# Minibinder design against Hcp

The target is the type VI secretion system tube protein Hcp, from Pseudomonadota.

Target sequence: MSGLYMRIDGIDSFKGMASVPDIAGKKGFFPISSFNVGYSRSIYVAVGAAGDAESGIPALSDVTISREPDAASAILETLFFAPGEKGKTIEIVETRTNTSGDGIQPRRVVSLEEARLSSYSTDAGACSMSLAYTTISITHYFQDAAGKVEKGDVVKFDLKTGKLVSGNQDAKK

Starting binder sequence: SERERLQRQHNRATRRLQRRTRRFYAAYERNGGNYLKVFKSRPGRRKKRADQRFQRLMRLLKQ

All structures and effects on binding here are a model's predictions, presumably reasonable but not measured.

## Round 1

With R15A, K47G, Q55N and M58F, the binder is predicted to bind far worse than the starting baseline. In that baseline, Arg15 rests on target Ser42, Lys47 forms a salt bridge with target Asp62, Gln55 hydrogen-bonds to target Thr64, and Met58 covers target Gly38. The variant has no reliable pose, so blame is hard to assign, though glycine cannot keep the salt bridge and may weaken helix 3.

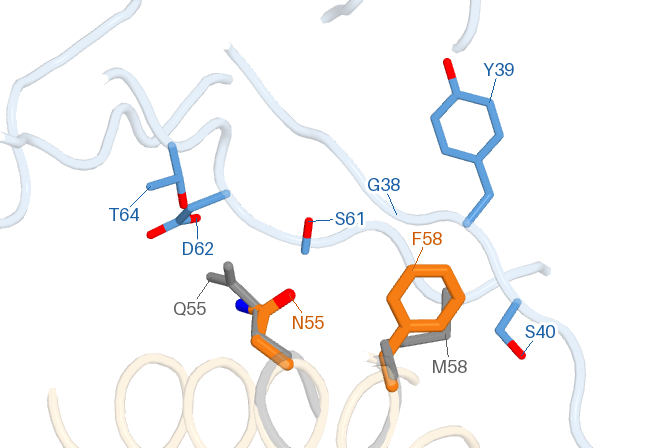
Q55N and M58F laid onto the baseline pose near target Gly38, Ser61 and Thr64, with old side chains gray, new ones orange and target residues blue. Only one of the repeated predictions is pictured each time, with dashes for its possible hydrogen bonds; the description keeps to bonds found in a majority of the models.

## Round 2

H10F, A26R and Q55N together underperform in silico. Binder Phe10 meets target Ser40 more fully than histidine does, Tyr35 adds contact with target Ala132, and position 26 stays off the target. Asn55, one carbon shorter than glutamine, loses the hydrogen bond to target Thr64 and only grazes Ser61. That lost reach is the likeliest cost.

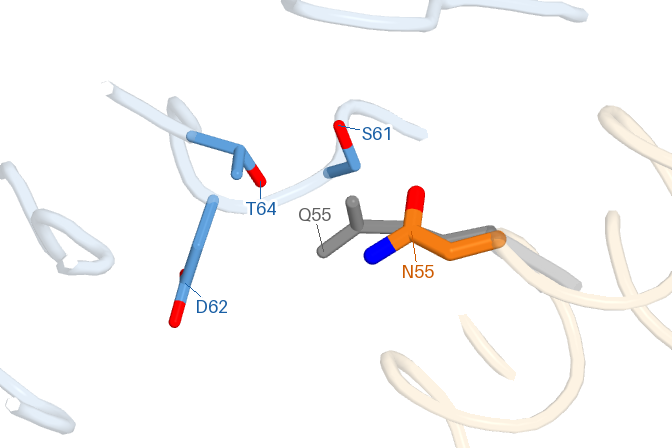
Q55N beside target Ser61, Asp62 and Thr64.

## Round 3

The swaps K48H, Q55N and M58K give a design predicted to bind far worse. The model cannot place it with confidence. Position 55 is again shortened, and the binder gives up Lys48, which pairs with target Asp62 and hydrogen-bonds to Ser118. Lys58 also brings a charge where methionine lies over target Gly38, which may be costly to bury.

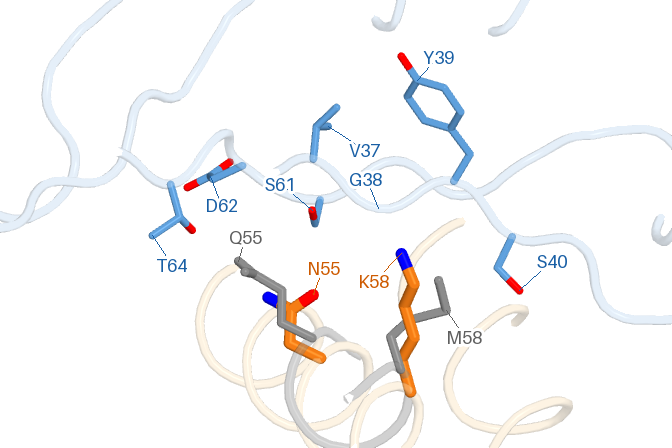
M58K and Q55N near target Gly38, Ser61 and Thr64.

## Round 4

Combining L17K, F39I and F54W underperforms badly in silico. In the baseline, Leu17 touches target Ala59, Phe39 touches target Ser118, and Phe54 spreads across target Gly38, Ser40, Ala59 and Ser61. A charge or a larger ring could disrupt the fit over these small residues, but no dependable pose emerges to show it.

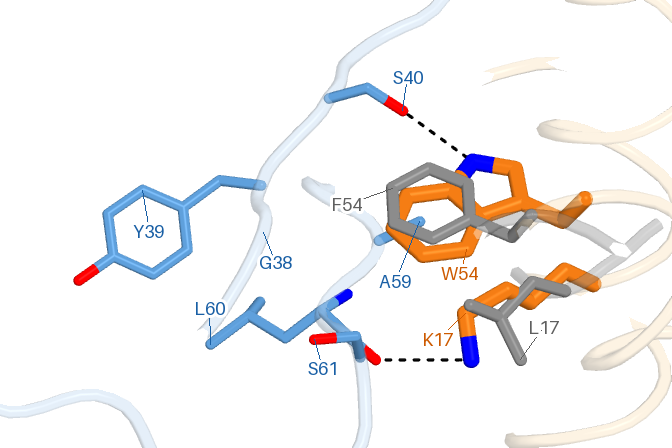
F54W and L17K by target Gly38, Ser40, Ala59 and Ser61.

## Round 5

N11D, L36I and D51S leave predicted binding about the same, and the baseline stays. Binder Asp11 loses the hydrogen bond to the backbone of target Ile43, while Ile36 keeps leucine's contact with target Pro83. Ser51 preserves the bond to the backbone of target Asp62 without placing a negative charge beside it, and Gln55 gains a bond to target Asn36. Gains and losses may cancel.

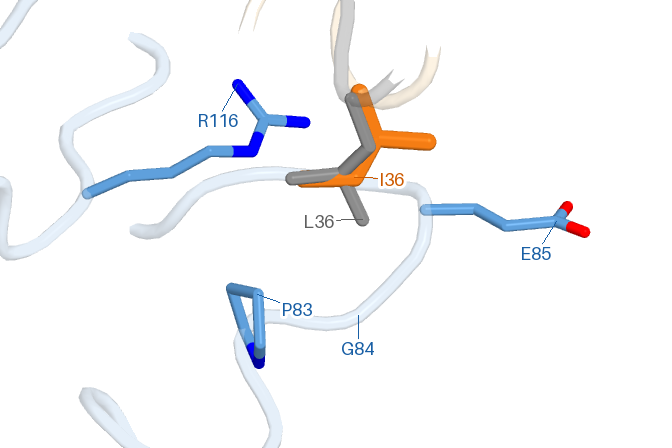
L36I beside target Pro83 and Arg116.

## Round 6

A variant carrying N11D, L17I and Y25F is predicted to bind far worse. Its placement is uncertain. Binder Phe25 lacks the hydroxyl that bonds to the backbone of target Tyr133, and Ile17 branches closer to the helix than the leucine facing target Ala59. Asp11 appears in round 5 without such a drop, so it probably does not act alone.

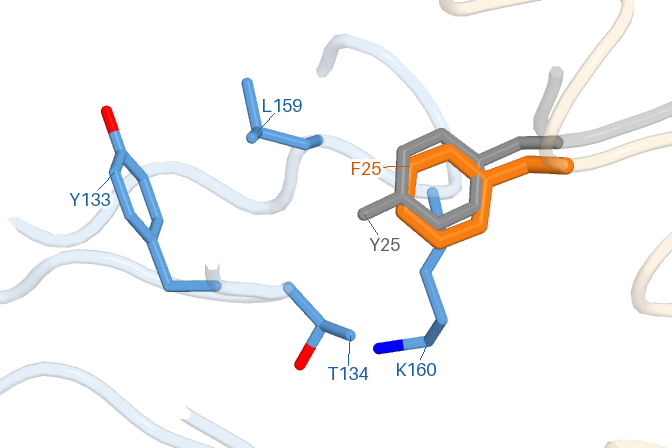
Y25F among target Tyr133, Thr134, Leu159 and Lys160.

## Round 7

N11Q, F39S and D51N outperform the baseline in silico, and all three are carried forward. Binder Asn51 keeps aspartate's packing and backbone hydrogen bond at target Asp62 while removing the like-charge repulsion, a plausible source of the gain. Elsewhere on the binder, Gln55 gains a bond to that same backbone, and Arg22 to the backbone of target Lys160. Gln11 gives up the bond to target Ile43 and Ser39 leaves target Ser118, so those contacts seem dispensable.

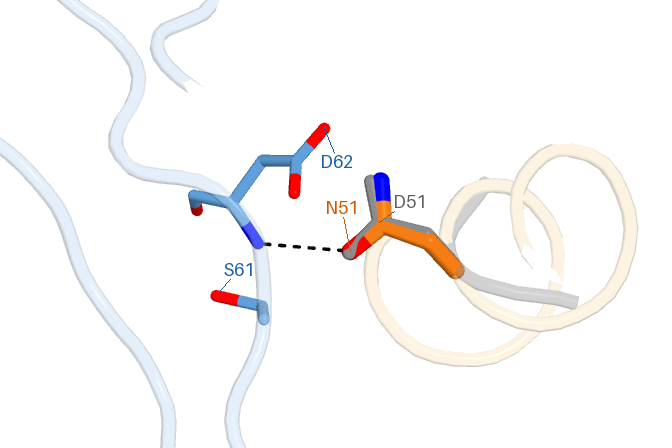
D51N beside target Ser61 and Asp62.

## Round 8

Predicted binding is far worse with K48H, N51E and Q55L. No convincing complex forms in the model. Binder Glu51 returns a negative charge to the neighborhood of target Asp62, and Leu55 cannot make glutamine's side-chain hydrogen bonds. Lys48 only brushes target Ser118 in this baseline, making its loss a less obvious cause.

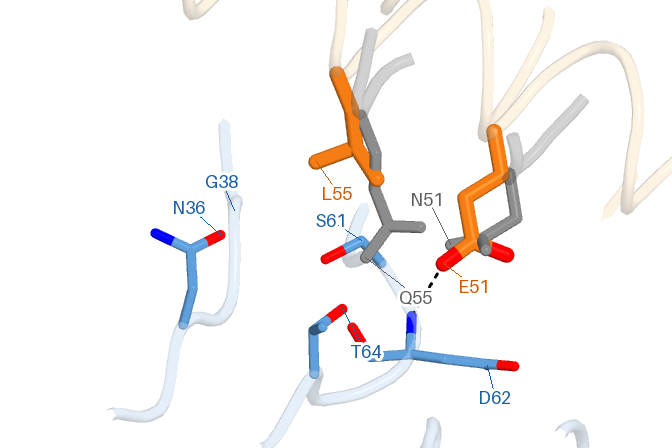
N51E and Q55L near target Ser61, Asp62 and Thr64.

## Round 9

L17G, R22Y and Y35F underperform by a wide margin in silico. The binding pose is unresolved. Glycine removes the side chain facing target Ala59 and may loosen helix 1. The binder also loses Arg22, which bonds to the backbone of target Leu159 and Lys160, and the hydroxyl of Tyr35, whose side chain lies against target Arg116 and Thr134.

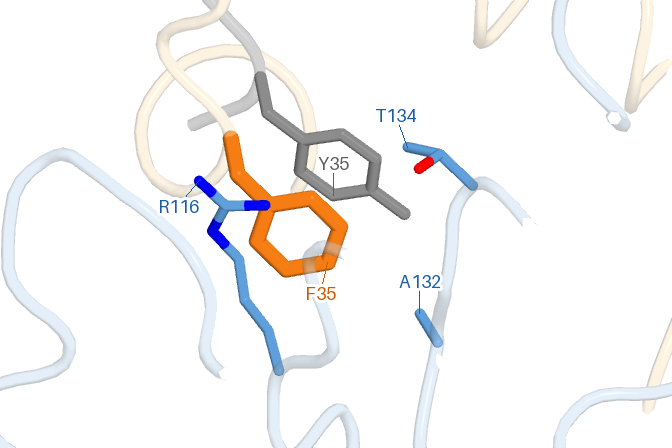
Y35F near target Arg116, Ala132 and Thr134.

## Round 10

After K40L, R56E and K62Q, the binder performs about as well as the baseline in silico, and the swaps are not kept. Binder positions 40 and 56 make no lasting target contact before or after, and Gln62 loses only a faint touch on target Asn36. Arg22's bond to target Lys160 also disappears, at little apparent cost.

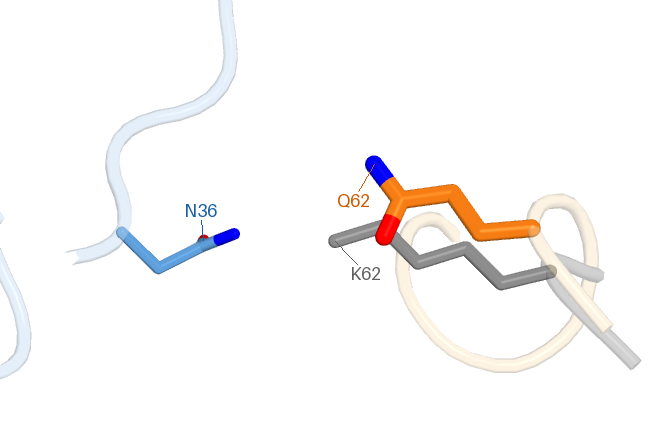
K62Q near target Asn36.

## Round 11

The design with Y25F, Y35W, L36V and K62F is predicted to bind better and becomes the baseline. Binder Phe25 loses the bond to target Tyr133 but still nestles against Thr134, Leu159 and Lys160, suggesting that the ring matters more than the hydroxyl. The larger Trp35 keeps target Arg116 and trades Thr134 for Ala132, possibly a better fit.

Binder Val36 only skims target Pro83, Phe62 has no stable target contact, and Arg22 and Tyr28 both release target Lys160. The contacts do not fully explain the gain, and no swap can be credited alone.

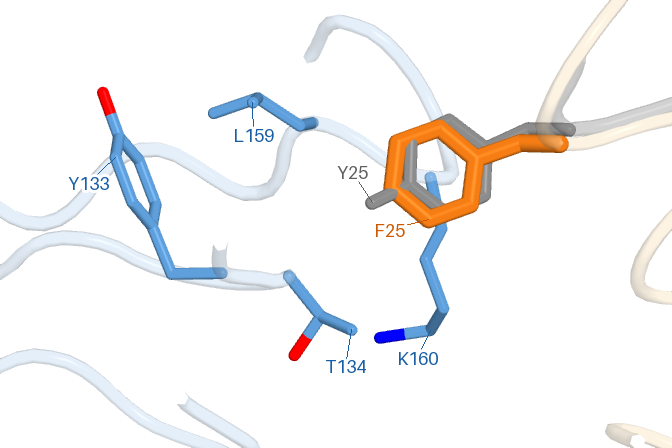
Y25F against target Tyr133, Thr134, Leu159 and Lys160.

## Round 12

R15Q, L17M and R22E make little difference to predicted binding, so the baseline holds. Binder Gln15 still rests on target Ser42, and Met17 on target Ala59, suggesting that other long side chains can serve at both. Glu22 loses only glancing contacts with target Ile57 and Gly162. Binder Phe54 trades target Gly38 for Ala59 and Leu60.

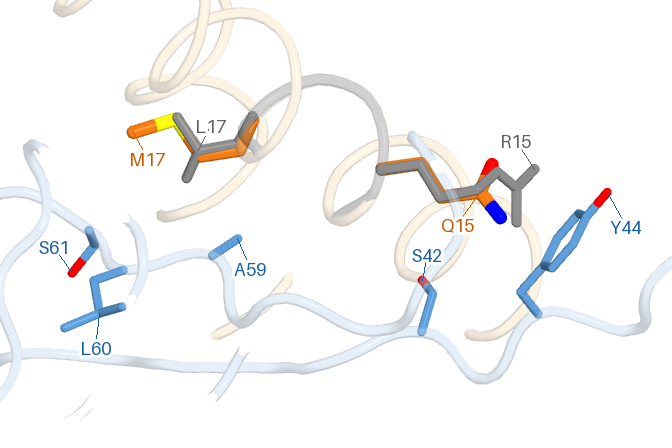
R15Q and L17M beside target Ser42 and Ala59.

## Round 13

With R15Y, R19A and N51L, the design falls far short of the baseline in silico. The model finds no trustworthy pose. Binder Ala19 cannot keep arginine's salt bridge to target Glu54, and Leu51 has no polar group to offer the backbone of target Asp62. Either loss could matter, as could a rigid ring beside target Ser42.

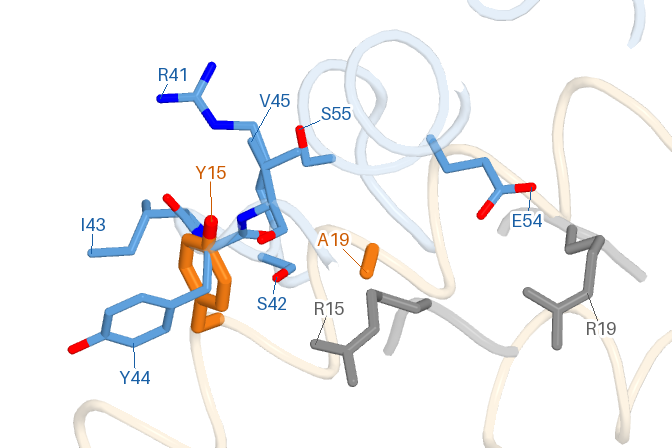
R15Y and R19A laid onto the baseline pose near target Ser42, Tyr44 and Glu54.

## Round 14

Q11N, L17A, F25Y and N51A are together predicted to bind far worse. Binder Tyr25 regains its bond to target Tyr133, and Asn11, like glutamine, makes only light contact near target Ser42. Ala17 scarcely reaches target Ala59, Ala51 loses target Asp62 altogether, and Gln55 drops its bond to target Thr64. The two alanines are the likeliest causes, and added packing by binder Val36 and Phe54 does not compensate.

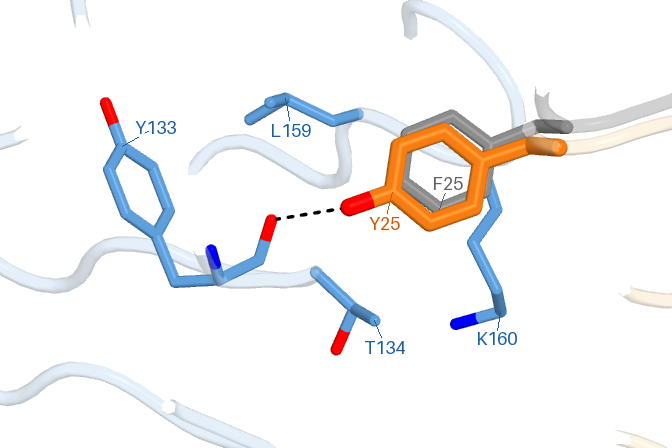
F25Y beside target Tyr133, Thr134, Leu159 and Lys160.

## Round 15

The combination of T14S, Q18W and Q55T underperforms heavily in silico. Binder Ser14 exchanges packing against target Ser40 and Arg41 for a bond to the Ser40 backbone, Trp18 keeps contact with target Ile57, and Arg22 regains its bond to target Lys160. Thr55 loses the bonds to target Asp62 and Thr64 and only grazes Ser61. As with asparagine, the side chain is probably too short.

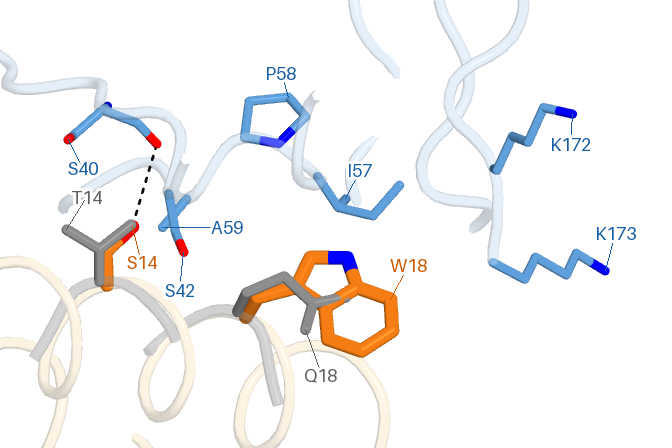
Q18W and T14S near target Ser40, Ile57 and Ala59.

## Round 16

H10Y, R22G and N51R yield a binder predicted to bind far worse. Its pose cannot be assigned reliably. Baseline His10 and Arg22 touch the target only lightly, though glycine may destabilize helix 1. Arg51 would complement the charge of target Asp62, but may be too long to reproduce asparagine's close backbone bond.

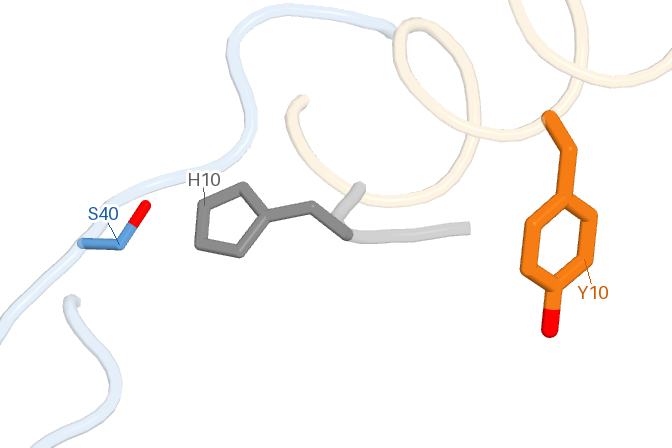
H10Y laid onto the baseline pose near target Ser40.

## The final design

The best design is the round 11 baseline, carrying N11Q, Y25F, Y35W, L36V, F39S, D51N and K62F. It is predicted to bind far better than the start, with a confidently modelled interface.

Final binder sequence: SERERLQRQHQRATRRLQRRTRRFFAAYERNGGNWVKVSKSRPGRRKKRANQRFQRLMRLLFQ

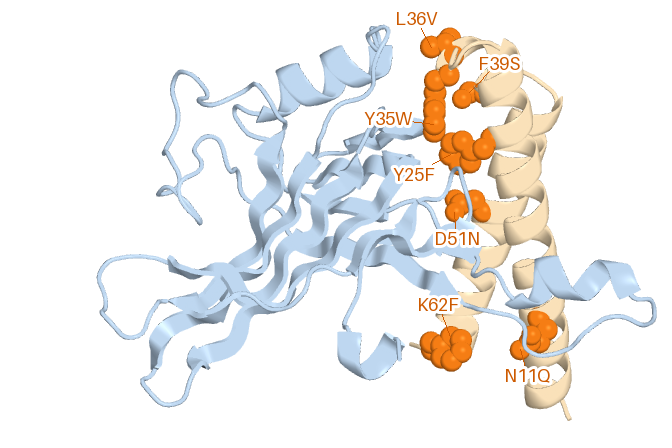
The final complex, with the target pale blue, the binder pale orange and side chains that differ from the start as orange spheres.

## What the predictions favor

Every swap is tested alongside others, so these preferences are inferences. The clearest concern binder helix 3, facing target Ser61, Asp62 and Thr64. Position 51 favors a small, neutral hydrogen-bonding side chain: asparagine, or possibly serine. Position 55 favors glutamine's reach and polarity, since every variant with asparagine, threonine or leucine there underperforms. Lys47 pairs with target Asp62, while Phe54 and Met58 cover the small residues around target Gly38. None of these three is successfully replaced.

On binder helix 1, position 17 favors leucine or methionine over target Ala59, and position 15 accepts arginine or glutamine against target Ser42. Thr14, Gln18 and Thr21 add packing, and Arg19 pairs with target Glu54. Aromatic rings suit binder position 25, against target Thr134, Leu159 and Lys160, and position 35 on helix 2, against target Arg116. Binder positions 40, 56 and 62 appear tolerant.

The predictions argue against glycine within the helices, tiny, charged or beta-branched residues at binder position 17, acidic, bulky or nonpolar residues at 51, and any shortening of Gln55.